The target is a PIN domain-containing protein from the Terrabacteria group.

Target sequence: MSVPIVYDVNVLVTAAASGNSPFRSWPSPPPTSGNASADCVGVANDAAEFSLWLSPHILSNTDRVLSQLFKWEQDRVDAYLAALDAIVEQSGGEVIDPPRTVHDCPDHEDNLVLDLAAEVGALLVVSNDADLISMSPWRGTPIVTPEVFRQKVDGMRRHTRRTR

Starting minibinder sequence: SRRRRRLLRKLRRFARRAADRNLGIDDEAFTVVVEFFQSLEDATDDELRAMLRELRANEDPTHDELIELFREFAEEVEERRR

Computed backbone of the complex, before any changes:
């Protein structure tokens, strides 16, 4: 079975909005340049090792940031959120509304990300937020950057090919 | 069952600690942790209990001992399922 992972809102936003993003031209073929956050979304889309789990709050905050701060047209935001839903389903995850038990973070939205991680038993959380990363390991759960997660997955996939 | 969920919670905690310790080291260790985590879903209650006993019998296993125990467990579960 696939291993649960959770991505912070900023990973989903950066995957879509920063640099060369395949999601700027979704469903068109992706651009060739690196975007570690987009690569992490692709790791889940591969449906190989990891299941991506999301919550209504993570999706709602992603919507708000893309529409209100990045000024994306709502049709474009909706298409991206639909792509994320498809990736969640394909990877074997779900969109669930976890119980609210985490109060460790001053930022309420960070607590909501950790609520999901605790509920699904995630192996790790991926975030670009230095404050959240500084809490790693949170209750034993690693919180890592997209760059670190992508590098570990790439290494794992190379190792698996060599030993198989 | 509630007993199985408790066993899984305890074993996953060992896996997360190992994942955290291996984020700065080689790809083999991370691979073993991921494969161990995957194998827990397919393991029988007897296999879970046996693994927890092994981990507890070595009260503070070294990093290498932990990775080897994880590798052996994942291999045994996979062999049974074939």
């Amino acid at each position: 079975m696939s291993v649960p992972i959770v991505y912070d809102v900023n990973v989903l936003v950066t995957a879509a909005a920063s640099g060369n993003s395949p999601f700027r031209s979704w469903p068109s073929p992706p651009p060739t340049s690196g975007n570690a956050s987009a690569d992490c979304v692709g790791v889940a889309n591969d449906a190989a090792e990891f299941s991506l789990w999301l919550s209504p709050h993570i999706l709602s905050n992603t919507d708000r940031v893309l529409s209100q701060l990045f000024k994306w047209e709502q049709d474009r935001v909706d298409a991206y959120l639909a792509a994320l839903d498809a990736i969640v389903e394909q990877s074997g995850g779900e969109v669930i509304d976890p119980p609210r038990t985490v109060h460790d973070c001053p930022d309420h939205e960070d607590n909501l990300v950790l609520d999901l991680a605790a509920e699904v038993g995630a192996l790790l959380v991926v975030s670009n937020d230095a404050d959240l990363i500084s809490m790693s390991p949170w209750r034993g759960t690693p919180i890592v950057t997209p760059e670190v997660f992508r590098q570990k997955v790439d290494g794992m996939r190379r190792h698996t090919r060599r030993t198989r | 069952s509630r007993r199985r969920r408790r066993l899984l919670r305890k074993l996953r905690r060992f896996a997360r600690r190992a994942a955290d310790r291996n984020l700065g080291i080689d790809d083999e260790a991370f691979t073993v942790v991921v494969e161990f985590f995957q194998s827990l879903e397919d393991a029988t209650d007897d296999e879970l209990r046996a693994m927890l006993r092994e981990l507890r019998a070595n009260e503070d296993p070294t990093h290498d001992e932990l990775i080897e125990l994880f590798r052996e467990f994942a291999e045994e579960v996979e062999e049974r399922r074939r």

All structures and outcomes described here were computed, not measured in an experiment.

The first variant changed the binder by R16E and L23E. R16, on helix 1, had hydrogen-bonded to the backbone of target G121 and A122 and rested against L123 and T141, while loop residue L23 had touched target V144. The pair was predicted to diminish binding sharply and was dropped. No reliable bound arrangement emerged. Glutamate cannot donate arginine's hydrogen bonds and suits a nonpolar contact poorly, so either change could have been responsible.

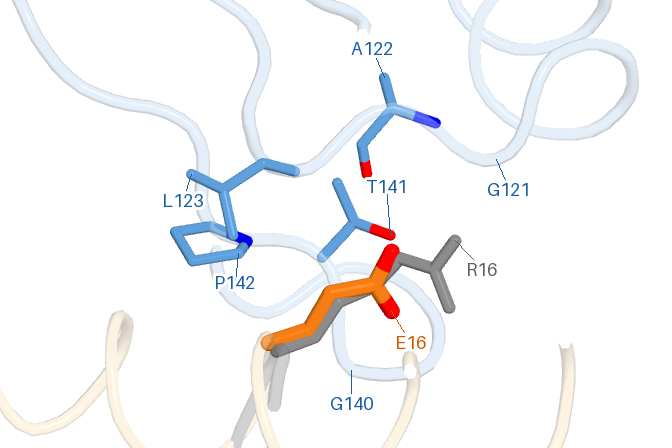
Binder change R16E, with the old side chain gray, the new one orange, and target residues including G121, A122, L123 and T141 blue. Here and below, any dashes link polar atoms that lie close in one sampled model; the text goes by what most predictions agree on, which may be fewer bonds.

Next came N22H and F37R. The binder's N22 had made a backbone hydrogen bond to target K152, and F37, on helix 2, had covered target V3, P4 and L123. Predicted binding was about the same, so the starting design stayed. H22 only grazed K152, while R37 kept V3 and P4 and bonded to the backbone of target G121. Binder L23 picked up a bond to K152 and R16 lost its bond to G121, so the exchanges may have cancelled out.

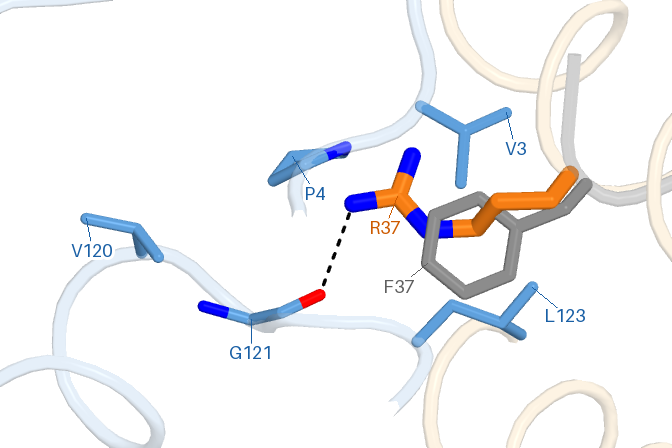
Binder change F37R beside target V3, P4, G121 and L123.

F37W and E41S both altered helix 2, where F37 had lain against target V3, P4 and L123, and E41 against target M1. This variant was predicted to boost binding and became the best design so far. W37 kept the same partners, S41 added a hydrogen bond to the M1 backbone, and binder F30 reached target F50. The broader ring or the new bond may have contributed, but their effects were not separated.

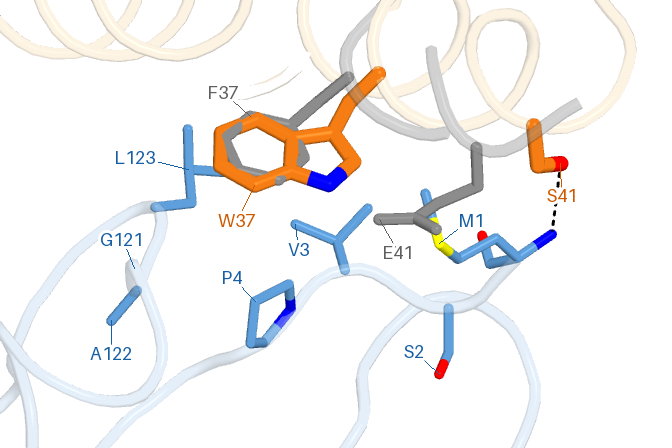
Binder changes F37W and E41S with target M1, V3, P4 and L123.

D20R replaced a loop residue that touched target P137 and P142, and H63L a helix 4 residue with no lasting target contact. The result was a predicted loss, and neither was kept. R20 met the same prolines and L63 still made no lasting contact, leaving the loss unexplained.

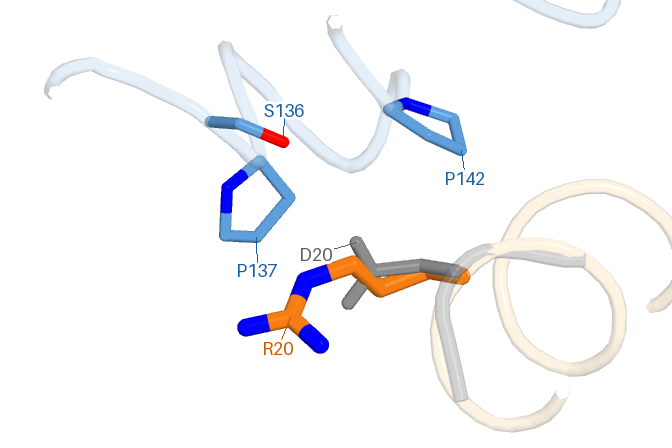
Binder change D20R near target S136, P137 and P142.

The next variant combined F30W and Q38H on helix 2. F30 had nestled among target F50, L124, K152 and M156, whereas Q38 had only brushed target M1, V3, A48 and E49. The pair was computed to be roughly neutral and was not adopted. W30 traded L124 for target F149, and H38 hydrogen-bonded to the backbone of M1 and E49. Those bonds may have done little more than replace bonds to water.

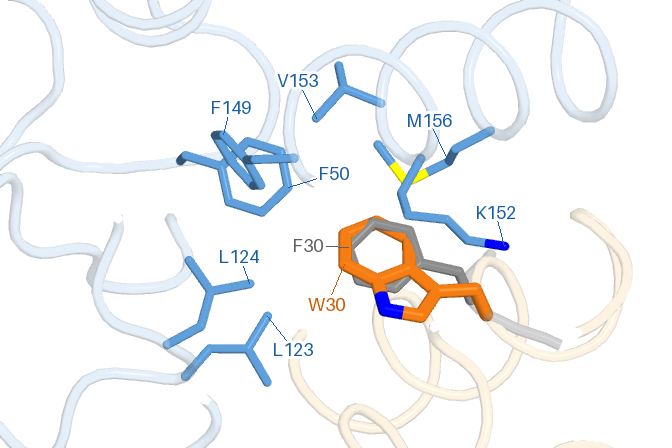
Binder change F30W among target F50, L124, F149, K152 and M156.

D26P and Q38M changed two lightly engaged positions: D26, in the loop before helix 2, had grazed target K152, and Q38 had skimmed target M1, V3, A48 and E49. A large predicted gain made this the best design so far. P26 still hardly met K152, and M38 settled against E49. Binder R16 gained a bond to the backbone of target A122 and binder R21 engaged target S136, while the binder's A19 and D20 lost contacts. Proline may have stiffened the loop in a useful shape, though methionine could also have contributed.

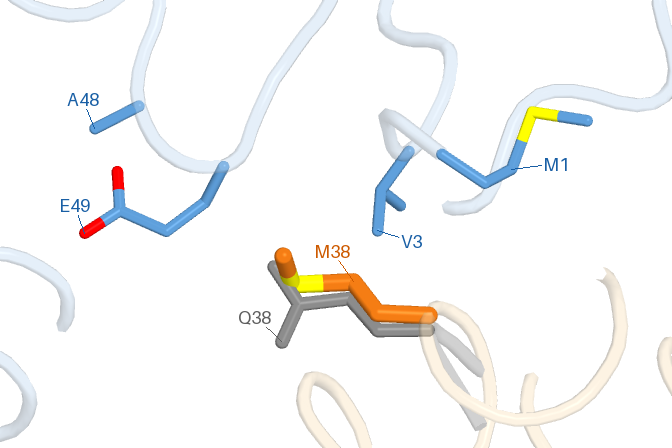
Binder change Q38M beside target M1, V3, A48 and E49.

T31E was then paired with R81L. T31, on helix 2, had sat against target M156 and H159, and R81, on helix 4, had no steady target partner. The changes were expected to hurt and were discarded. E31 hydrogen-bonded to target H159 and T160, but binder R16 and L23 lost contacts. Placing a charge beside the nonpolar M156 may have cost more than the new bonds returned.

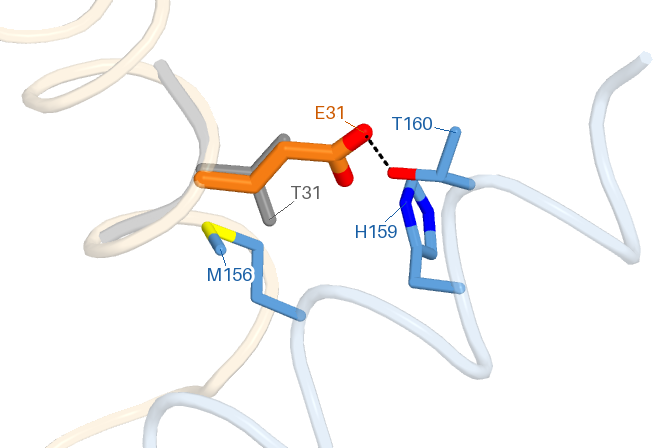
Binder change T31E with target M156, H159 and T160.

Another variant joined T31E, at the contact with target M156 and H159, to F70M, at a helix 4 position off the interface. The modelled interface deteriorated greatly, and the best design so far stood. E31 again bonded to target H159 and T160, and binder E35 formed a salt bridge with target R164, but binder R21 let go of target S136. Losing F70 might also have disturbed the binder's own packing.

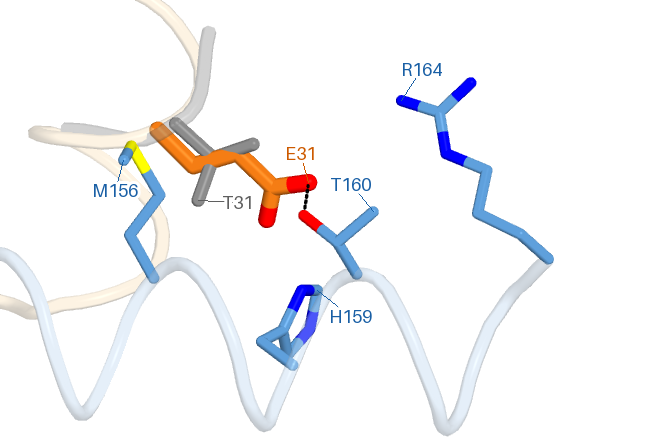
Binder change T31E near target M156, H159, T160 and R164.

T31E was also tried with R49E. T31 had leaned on target M156 and H159, while R49, on helix 3, had made no persistent target contact. This pair was computed to be strongly unfavorable and was set aside. E31 formed the same hydrogen bonds, and binder R21 left target S136 and P137. Losses with three different companions pointed to T31E as a likely cause, although it was never tried alone.

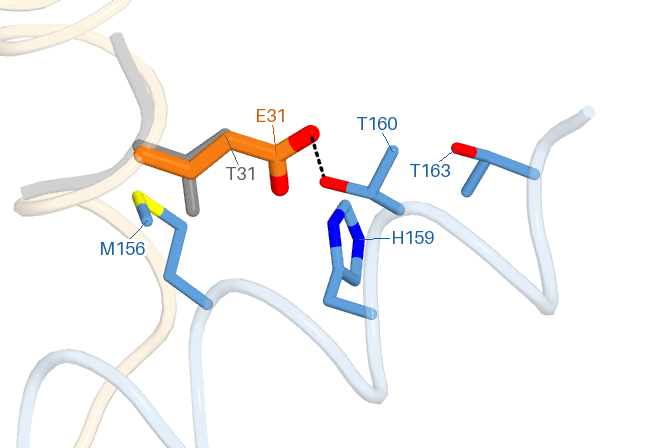
Binder change T31E alongside target M156, H159, T160 and T163.

D27S and T31W both fell early in helix 2. D27 had formed a salt bridge with target K152 and touched G155, and T31 had met target M156 and H159. The variant was expected to hurt badly and was not retained. It could not be placed on the target with confidence. Serine removed the charge that paired with K152, and tryptophan may have been too bulky for the threonine's site.

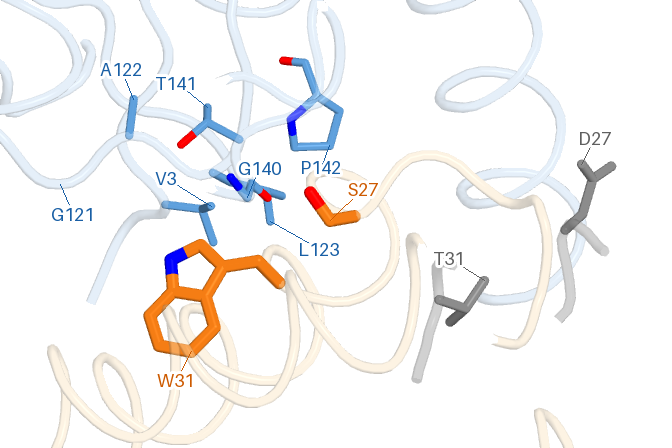
The D27S and T31W variant overlaid on the earlier design's pose, with target residues including V3, G121, L123 and T141.

In the variant with A15W and W37Y, the old A15, on helix 1, had scarcely reached target L123, and W37 had covered target V3, P4 and L123. A large predicted loss followed, so both were dropped. W15 now lay on V3 and L123, Y37 left L123 and reached target M1 and S2, and binder R16 lost its packing against target L123 and T141. The added ring may have crowded its neighbors away.

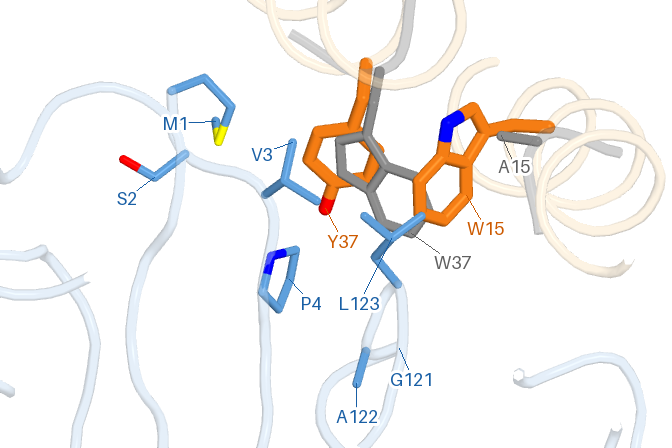
Binder changes W37Y and A15W with target M1, S2, V3, P4 and L123.

D20E and S41P came next. Loop residue D20 had by now only a glancing contact with target P142, and S41 had rested on target M1. Together they were predicted to diminish binding greatly, and neither was carried forward. E20 reached target P137 and P142, binder R21 lost target S136 and P137, and P41 stayed on M1. Glutamate may have displaced R21, and proline may have distorted helix 2.

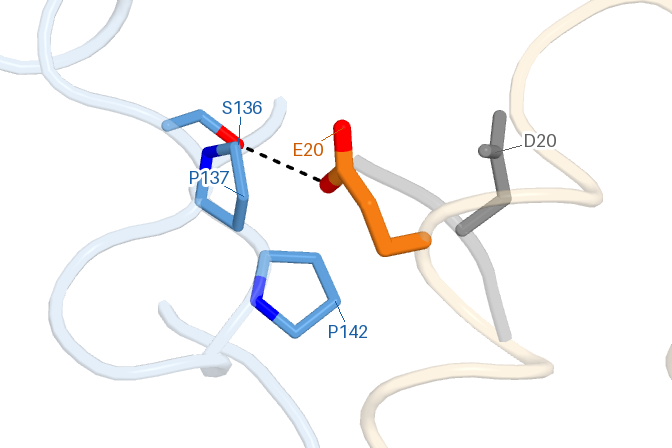
Binder change D20E beside target S136, P137 and P142.

R21K and F30L were made together. Loop residue R21 had touched target S136 and P137, with a backbone hydrogen bond to S136, and F30 had contacted target F50, K152 and M156. The modelled interface deteriorated severely, and the variant was rejected. K21 found no stable partner, L30 fell short of F50, and binder L23 lost target V148 and F149. Both replacements kept their chemical class but perhaps lacked the necessary reach.

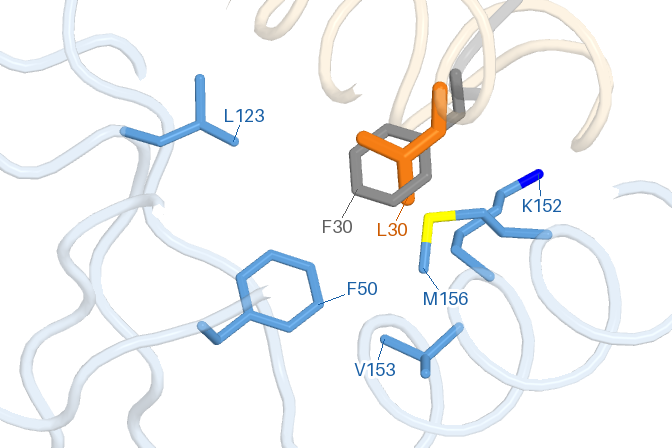
Binder change F30L among target F50, K152 and M156.

W37F restored the starting residue where tryptophan had covered target V3, P4 and L123, and S41P again replaced the serine against target M1. The combination was computed to be highly unfavorable and was not kept. F37 lacked the P4 contact and P41 remained on M1, while binder R16 exchanged its bonds to target G121 and A122 for a bond to T141. Both S41P variants fared poorly, consistent with helix disruption, though the smaller ring could have mattered too.

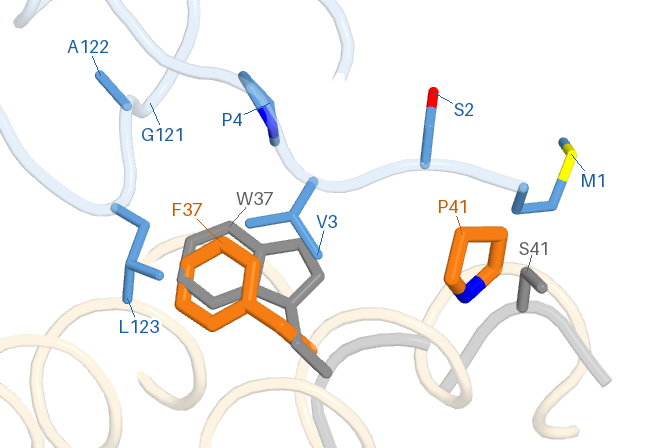
Binder changes W37F and S41P with target M1, V3, P4 and L123.

R16L removed the arginine that bonded to the backbone of target G121 and A122 and lay against L123 and T141, while E35S replaced a helix 2 residue that just reached target T160. The pair was expected to hurt and was left out. L16 retained only L123, and S35 had no lasting contact. The missing hydrogen bonds, which a leucine side chain cannot make, were the likelier cause.

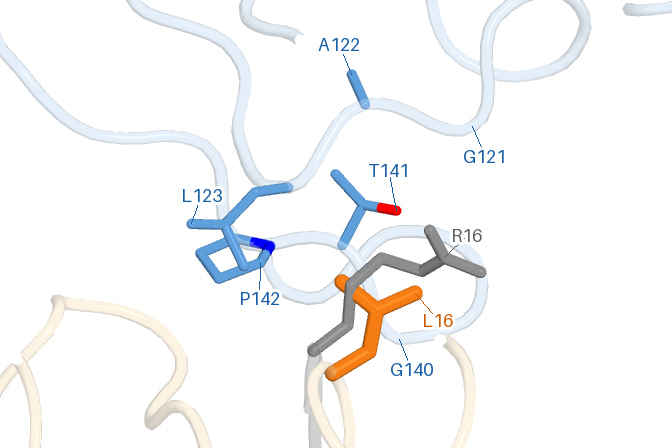
Binder change R16L near target G121, A122, L123 and T141.

The best design overall carried D26P, F37W, Q38M and E41S, with a confidently modelled interface and a large predicted gain over the start.

Final sequence: SRRRRRLLRKLRRFARRAADRNLGIPDEAFTVVVEFWMSLSDATDDELRAMLRELRANEDPTHDELIELFREFAEEVEERRR

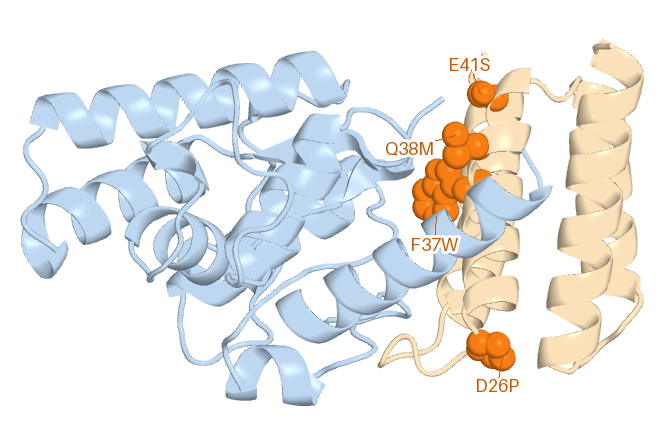
The whole final complex, with the target pale blue, the binder pale orange, and side chains that differ from the start as orange spheres.

For this target, the predictions favored a largely nonpolar face on binder helix 2: aromatic F30 and aliphatic V34 against target F50 and M156, W37 over target V3, P4 and L123, M38 against target E49, and a small S41 beside target M1. They also favored an acidic D27 opposite target K152 and a small, uncharged T31 against target M156 and H159. Outside that helix, the preferred binder had R16 donating hydrogen bonds to the backbone of target G121 and A122, and a loop containing P26, with R21 on target S136 and P137 and nonpolar L23 among target L124, V144, V148 and F149.

Because changes came in pairs, the preference at any single position remained an inference. With that caveat, the predictions argued against replacing binder R16, putting glutamate or tryptophan at 31, shrinking the ring at 30 or 37, adding bulk at 15, or placing proline at 41.